# Side-chain choices in a minibinder against a putative thioesterase

The target is a putative thioesterase domain-containing protein from a Poribacteria bacterium: MTVEHVIGFCFQGMLDYIQQFIDQEIPIARKMGIKVNSYLPTRIALDIPLQANRNHLHTAFGGSIYSGLVLTGCCLLIGNLRANDLAGDVVIQRGEVEYYKPINDDFEVVCALVDMAQISSFLDRFARKGKAEIMLNSTIRVRNELLAEFTGKYVVLANH

The starting minibinder has 89 residues: PKFTVFIVVETEDGLEAARTTVDDPRRDPDTGDYLVDLTVVIDFDGKEYTVKATVRVPDNLRMGYVYVLLTDVATGEEALPALVIARKN

Co-folded model of the target and the binder:
């Protein structure tokens, strides 16, 4: 078995694909300055600049925080769909956010899977039936302090 | 069928991976899923690790993954978390 070592590994093709999707299909997210920082099938991080998303107190606008939290889960699903040659429209059906503390700098939103079997099951259901649902959790942390937390119910539908 | 397999670890300097290919993996007789077995020794940051993993890839999907702990060859300690990804070519 031949093993090739890759230093500085990044799923760059998938990261670029997701960034292109955001920039082309979600104009408000482009104006927010949202950038894909890192991507794995199990975890995605989006960077959001404070400047374009500030409120009257010069902290992050709650609407931008919510939008970033929602979008991060969407992007994780978009990447998983692409990786499996599946075409579908990702929508959010329900979301709940907790704002714990003001965010006063550029921030990063992370969506990470806890149970790997759930994403495989979700993709399998979508591939067979053209529709599936999944619950995802996204967070914002600075120096390991939790500043906001989100739980979302996402639905993927076949695009006809 | 051929599968590309990545063994991905997080280091102080970012993500690192080892990449290999597995040909004609066995099938789960009950589900038809591919069971992609991997047993290799790899080097990350000057240390050798044993990777032992089986990645399940459902027949109707192209990818599967599993988190494992890699075993430090020198100490025998399971010490390094890794994400093992199998992708059907």
């Amino acid at each position: 078995m031949t093993v090739e070592h890759v230093i500085g590994f990044c799923f760059q093709g998938m990261l670029d694909y997701i960034q292109q999707f955001i920039d082309q299909e979600i104009p408000i997210a482009r104006k927010m300055g949202i950038k894909v920082n890192s991507y794995l099938p199990t975890r995605i991080a989006l960077d959001i600049p404070l400047q374009a998303n500030r409120n009257h107190l010069h902290t992050a606008f709650g609407g931008s925080i919510y939008s970033g939290l929602v979008l991060t889960g969407c992007c994780l699903l978009i990447g998983n769909l692409r990786a499996n040659d599946l075409a579908g429209d990702v929508v959010i059906q329900r979301g709940e956010v907790e704002y714990y503390k003001p965010i006063n700098d550029d921030f990063e939103v992370v969506c990470a899977l806890v149970d790997m079997a759930q994403i495989s099951s979700f993709l399998d259901r979508f591939a067979r039936k053209g529709k599936a649902e999944i619950m995802l959790n996204s967070t914002i942390r600075v120096r390991n302090e939790l500043l906001a937390e989100f739980t979302g119910k996402y639905v993927v539908l076949a695009n006809h | 069928p051929k599968f590309t397999v990545f063994i991905v670890v997080e280091t102080e300097d970012g993500l690192e991976a080892a990449r290999t290919t597995v040909d004609d993996p066995r099938r789960d007789p009950d589900t038809g899923d591919y069971l992609v077995d991997l047993t290799v020794v790899i080097d990350f940051d000057g240390k050798e690790y044993t990777v032992k993993a089986t990645v399940r890839v459902p027949d109707n999907l192209r990818m599967g993954y599993v988190y494992v702990l890699l075993t430090d060859v020198a100490t025998g300690e399971e010490a390094l978390p890794a994400l093992v990804i199998a992708r059907k070519n």

The site has three main parts. The target's N-terminal segment, from Met1 to Phe11, runs alongside binder strand 2. A mostly nonpolar patch formed by target Leu40, Pro41, Thr42, Met116 and Ile119 faces binder strands 5 and 6. A polar edge, including target Asn84, Asp85 and Asp124, meets the binder loop leading into strand 5.

Structures and outcomes alike are computational: a prediction, not an assay, decides each comparison. Each mutant is made from, and compared with, the best design so far, called the template. Residues belong to the binder unless identified as the target's.

## The nonpolar patch and its surroundings

Would the Ala18His/Tyr65Asn mutant bind the target better or worse than the template? Worse, by prediction. On strand 5, Tyr65 rests against target Pro41, Thr42, Met116 and Ile119, while the small, polar Asn65 only grazes that patch. Position 18 makes little contact as either alanine or histidine, and Leu15 loses its backbone hydrogen bonds to target Gly8 and Phe9. The missing ring is a plausible cause, though the two substitutions are not separated.

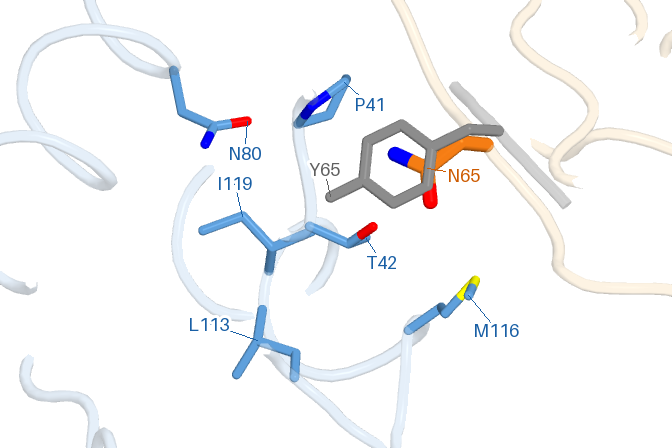
Tyr65Asn, with the old side chain gray, the new one orange, and target residues including Pro41, Thr42, Met116 and Ile119 blue. Here and below, any dashes link polar atoms that lie close in one sampled model; the description keeps to bonds found in a majority of the models.

What does Glu16Val/Leu83Met do to affinity for the target? It lowers the predicted affinity. Leu83, on strand 6, lies against target Leu40 and Thr42, and methionine keeps only the first contact. Position 16 merely brushes target His5 and Val6 in both designs, while Thr20 loses its packing against target Val3. Flexible methionine may fit less snugly than branched leucine, but either substitution could be responsible.

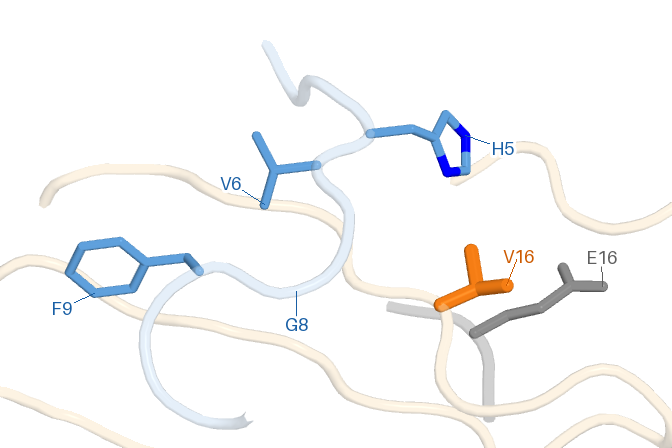
Glu16Val beside target His5, Val6, Gly8 and Phe9.

How does Arg62Lys compare with the template? It probably matches it in predicted binding. Like arginine, lysine at this loop position contacts target Asn84 and Asp85, with a backbone hydrogen bond to the former and a salt bridge to the latter. Either long, positive side chain seems to serve, even though Leu15 slips off target Phe9.

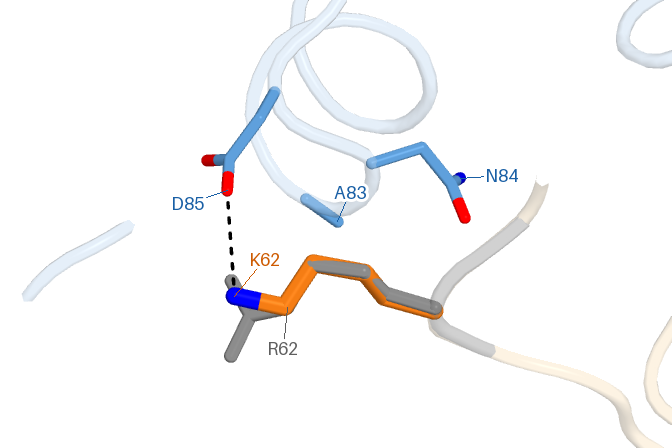
Arg62Lys beside target Ala83, Asn84 and Asp85.

Is binding tighter or looser after Tyr65Thr? Far looser, according to the prediction. The mutant cannot be placed reliably on the target, so its contacts are unknown. Threonine is probably too short to replace a ring that spans target Pro41, Thr42, Met116 and Ile119. This time the loss traces to position 65 alone.

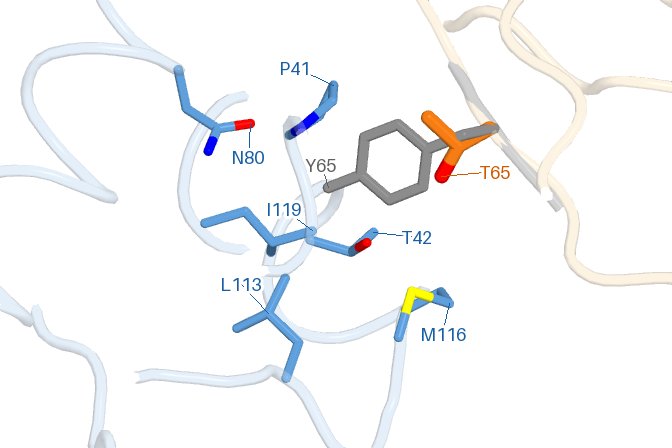
Tyr65Thr laid onto the template's pose, near target Pro41, Thr42, Met116 and Ile119.

## The target's N-terminal segment and the rim of the patch

Is complex formation favoured or disfavoured by Leu15Arg/Ala17Gln? Neither; predicted formation is about the same. Leu15 forms backbone hydrogen bonds with target Gly8 and Phe9 and leans on target Phe9 and Leu40, whereas Arg15 only skims target Ile7 and Gly8. Gln17 keeps the backbone bond to target Val6, but positions 6, 8 and 17 all lose their packing against target Phe9, and Val8 meets target Leu40 instead. This region appears to tolerate rearrangement.

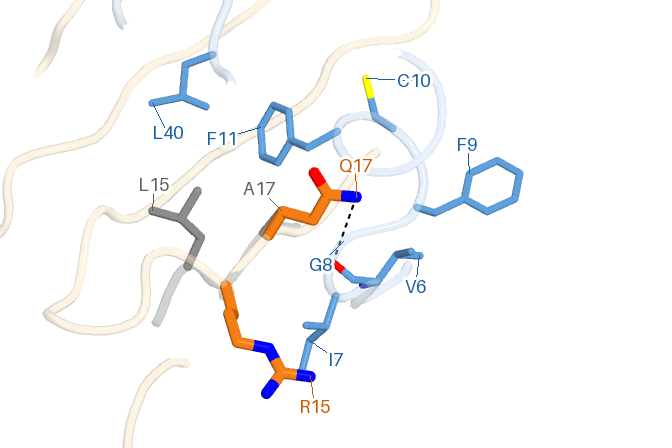
Leu15Arg/Ala17Gln along target Val6 to Phe11, with target Leu40 nearby.

Does Ala17Val make this a better binder? No, it is predicted to be much the same. Valine preserves the backbone bond to target Val6 and exchanges alanine's contact with target Phe9 for target Val6 and Cys10. Phe6 and Val8 also leave target Phe9, while Arg19 gains contact with target Val6. The gains and losses may cancel.

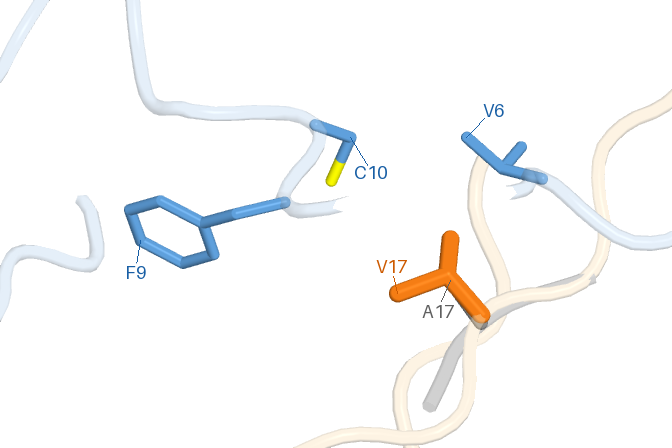
Ala17Val beside target Val6, Phe9 and Cys10.

Would Val40Leu bind better or worse than the template? Neither; computed binding is about level. Both side chains sit on strand 3 against target Met1 and Val3. Contacts shift along strands 1 and 2, but leucine's extra carbon finds no new partner, which may be why it adds nothing.

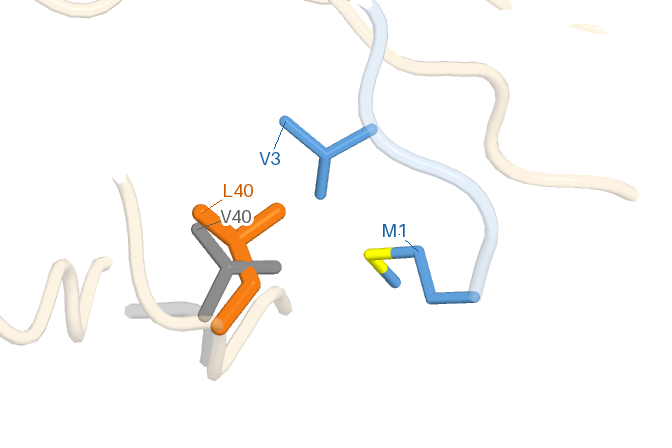
Val40Leu beside target Met1 and Val3.

What does Leu15Asn do to affinity? It leaves the predicted affinity essentially unchanged. Asparagine gives up leucine's backbone bonds and its packing against target Phe9 and Leu40, retaining only a glancing contact with target Gly8. Those interactions look useful, yet apparently contribute little in this template.

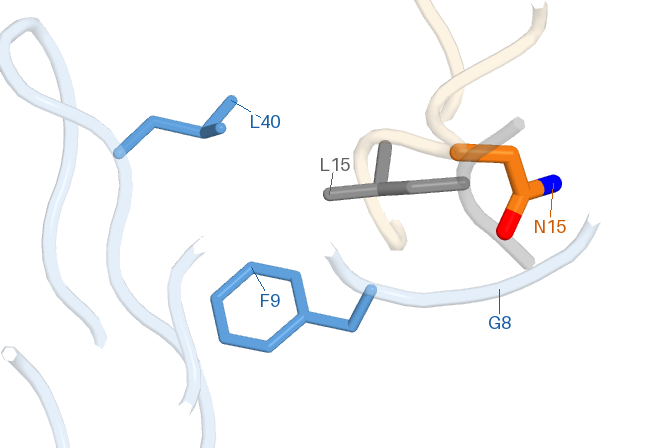
Leu15Asn beside target Gly8, Phe9 and Leu40.

How does Tyr67Val fare against the template? The prediction suggests a match. Tyr67 hydrogen-bonds to target Thr42 and covers both it and target Met116, while valine makes no lasting contact. Elsewhere, Glu16 gains a hydrogen bond to target His5, which might compensate. Although the two tyrosines of strand 5 share partners, Tyr67 seems much easier to spare than Tyr65.

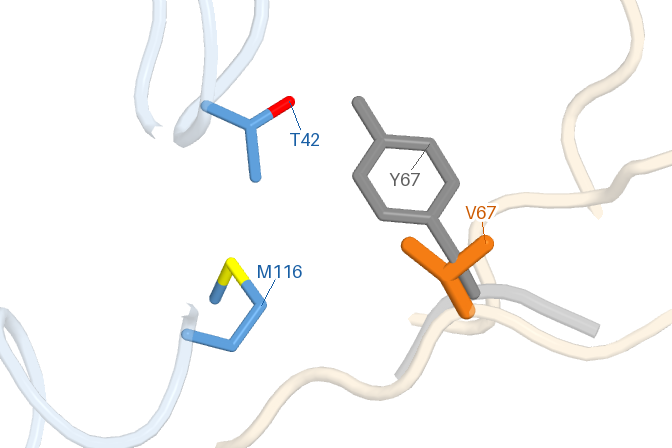
Tyr67Val beside target Thr42 and Met116.

Is binding tighter or looser with Ala18Trp? Tighter, as modelled. Alanine hardly reaches target Val3, Glu4 and His5, whereas tryptophan lies against all three. Glu16 gains a hydrogen bond to target His5, although Leu15 and Asp43 lose backbone hydrogen bonds to the target. The broad indole ring probably helps by covering a stretch that alanine leaves exposed. This mutant becomes the template.

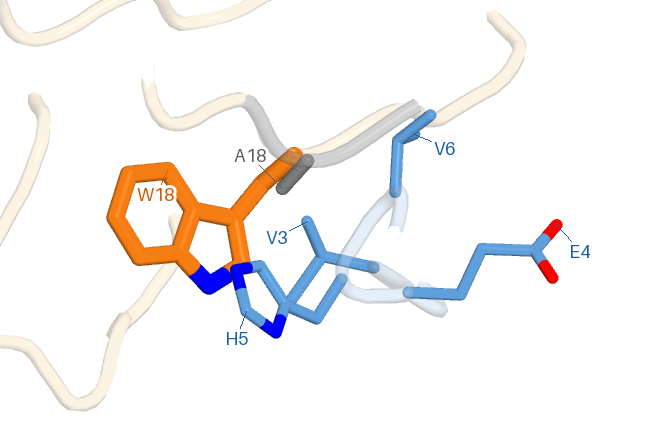
Ala18Trp beside target Val3, Glu4, His5 and Val6.

Does Glu10Trp/Leu15Arg favour or disfavour the complex? It strongly disfavours it in the prediction. Glu10, on strand 1, touches target Leu40 and forms a salt bridge with target Arg43; tryptophan simply rests against that arginine. Arg15 loses leucine's packing against target Phe9 and Leu40. The binder shifts, breaking the backbone bond from Ala17 to target Val6 and separating Trp18 from target Val3. Leu15Arg is tolerated in an earlier mutant, so the lost salt bridge is a reasonable suspect, but Glu10Trp is not tested alone.

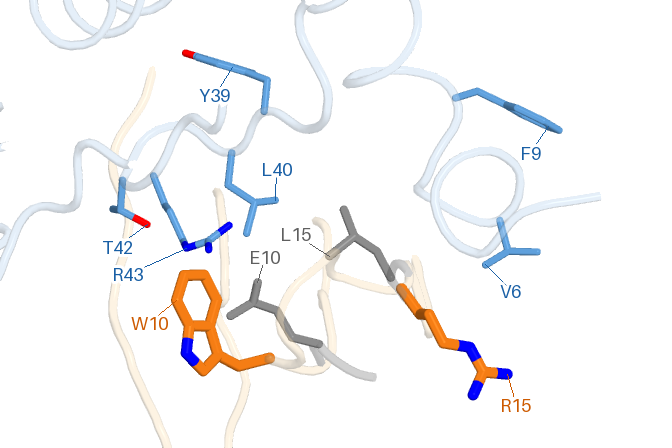
Glu10Trp/Leu15Arg near target Val6, Phe9, Leu40 and Arg43.

## The polar edge and binder strand 5

Does Arg62Lys/Tyr67Arg improve the binder? No, predicted binding is about the same. Lys62 keeps arginine's contacts with target Asn84 and makes a salt bridge to target Asp85. Arg67 trades tyrosine's contacts with target Thr42 and Met116 for hydrogen bonds to the backbone of target Leu113 and Val114. Position 67 again appears to accept quite different chemistry.

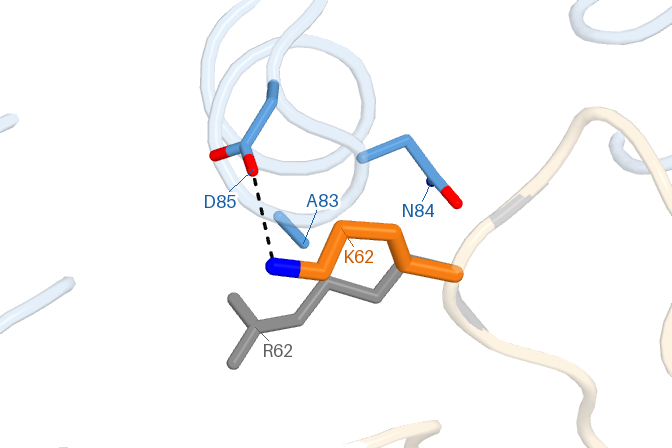
The Arg62Lys substitution of this pair, beside target Ala83, Asn84 and Asp85.

Would Met63Gln bind better or worse than the template? Better, by prediction. Both residues make a backbone hydrogen bond to target Asn84, and glutamine loses methionine's packing against target Ala83, so the contacts do not explain the gain. An amide may simply suit these polar surroundings. Gln63 joins Trp18 in the template.

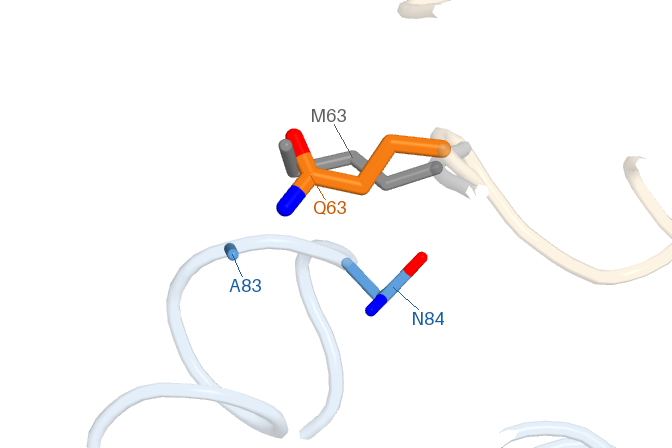
Met63Gln beside target Ala83 and Asn84.

What happens to affinity with Tyr65Phe? The computed affinity stays about the same. In this template, Tyr65 contacts target Pro41 and Met116 and hydrogen-bonds to target Asn80. Phenylalanine lacks the hydroxyl and loses that bond, but settles against target Pro41, Thr42, Met116 and Ile119. Taken with the asparagine and threonine mutants, this suggests that the ring is what matters. The template keeps tyrosine.

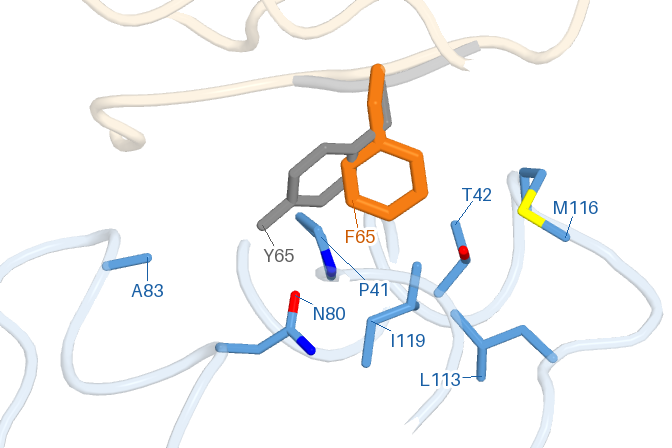
Tyr65Phe among target Pro41, Thr42, Asn80, Met116 and Ile119.

How does Arg62Lys measure up now that Trp18 and Gln63 are present? It probably equals the template in predicted binding. Lysine retains the backbone bond to target Asn84 and the salt bridge to target Asp85, adding some packing against the latter. The two positive residues again look interchangeable.

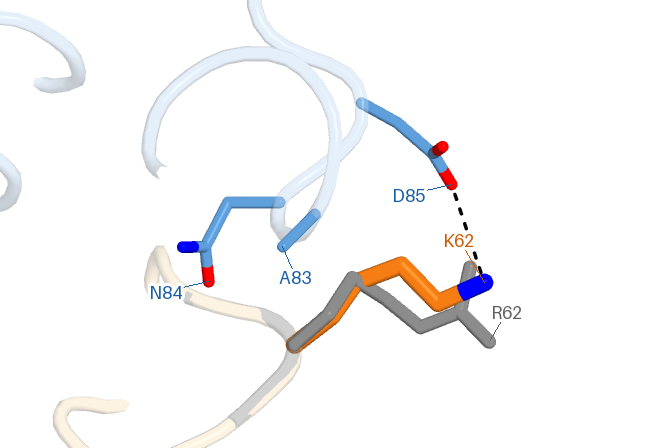
Arg62Lys with target Ala83, Asn84 and Asp85.

Does Arg62Gln/Arg87Val tighten or loosen binding? It is predicted to loosen it greatly. No dependable arrangement of the complex emerges, so only the old contacts offer clues. Neutral glutamine cannot reproduce the salt bridge from Arg62 to target Asp85, and a valine side chain cannot replace the hydrogen bond from Arg87, on strand 6, to the backbone of target Ala83. Either loss, or both, could matter.

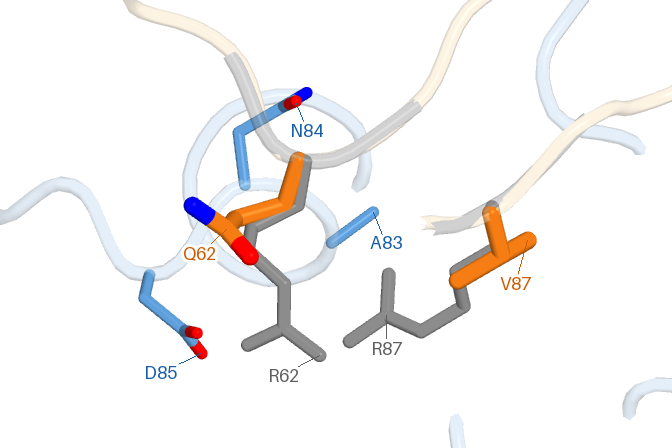
Arg62Gln/Arg87Val laid onto the template's pose, near target Ala83, Asn84 and Asp85.

Is complex formation favoured or disfavoured by Pro58Ser/Arg62Asn? Heavily disfavoured, as computed. Ser58 hydrogen-bonds to target Asp124, which proline only rests against. Asn62 keeps the contacts with target Asn84 and bonds to the backbone of target Ala83, but the salt bridge to target Asp85 becomes an ordinary hydrogen bond. Some packing around target Phe9 is also lost. The new hydrogen bonds may be poor compensation for arginine's charge or proline's rigidity; this pair cannot distinguish the two.

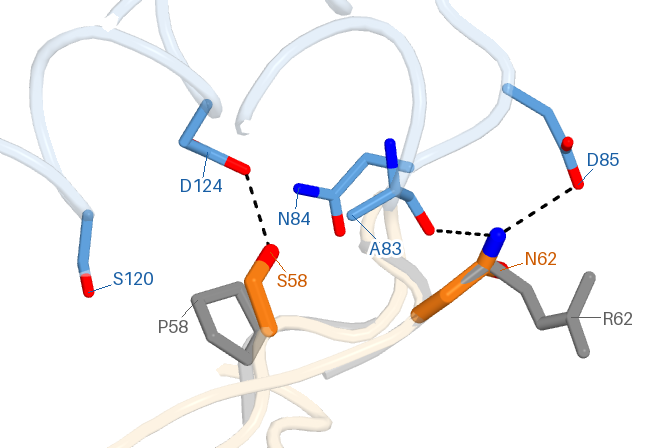
Pro58Ser/Arg62Asn near target Ala83, Asn84, Asp85 and Asp124.

Does Asn60Thr/Tyr65Phe make a better binder? Yes, it is predicted to. Like asparagine, Thr60 hydrogen-bonds to target Asp124 and touches target Arg128. Phe65 again exchanges the bond to target Asn80 for added packing against target Thr42 and Ile119. Since Tyr65Phe alone makes little difference on this template, the gain appears to need Thr60, by itself or together with Phe65. Branched threonine might steady the loop, though its unchanged contacts offer no explanation. Both substitutions are kept.

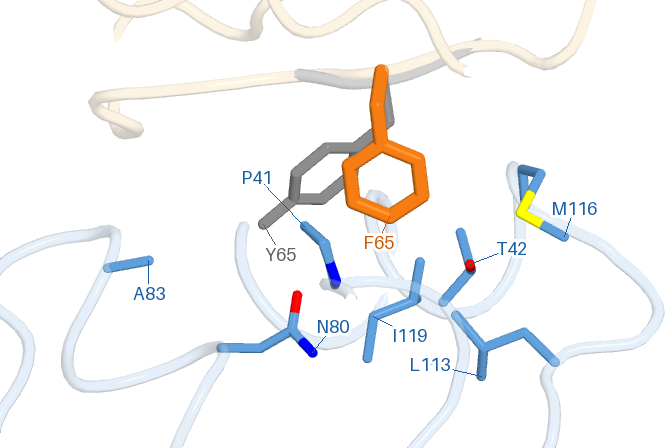
The Tyr65Phe substitution of this pair, among target Pro41, Thr42, Met116 and Ile119.

## The whole interface

The best design overall carries Ala18Trp/Asn60Thr/Met63Gln/Tyr65Phe: PKFTVFIVVETEDGLEAWRTTVDDPRRDPDTGDYLVDLTVVIDFDGKEYTVKATVRVPDTLRQGFVYVLLTDVATGEEALPALVIARKN

It is predicted to bind far better than the starting design, and its interface is modelled with confidence.

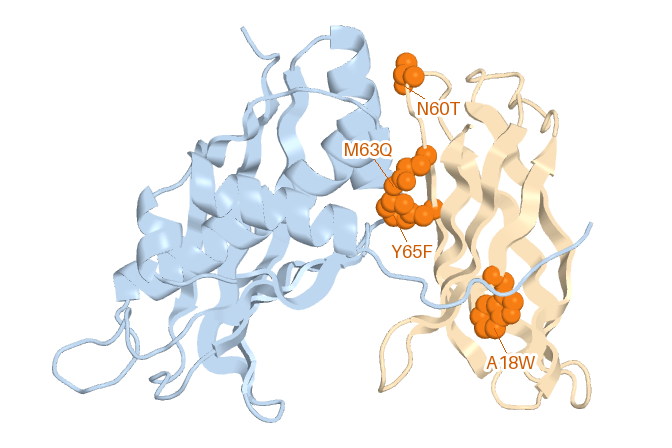
The final complex, with the target pale blue, the binder pale orange and the side chains that differ from the start shown as orange spheres.

Along the target's N-terminal segment, the predictions favour tryptophan at position 18, flanked by backbone pairing from residues 17 and 19 to target Val6 and Glu4. On the nonpolar patch, they favour an aromatic ring at 65, either tyrosine or phenylalanine. Positions 15, 17 and 67 are more forgiving, and position 40 accepts valine or leucine.

At the polar edge, the predictions favour arginine or lysine at 62 facing target Asp85, glutamine at 63, and threonine at 60 in the company of Phe65. They argue most directly against a short, polar side chain at 65. On the less certain evidence of paired substitutions, they also favour keeping Glu10 opposite target Arg43, retaining Glu16, Pro58, Leu83 and Arg87, and avoiding a neutral amide at 62.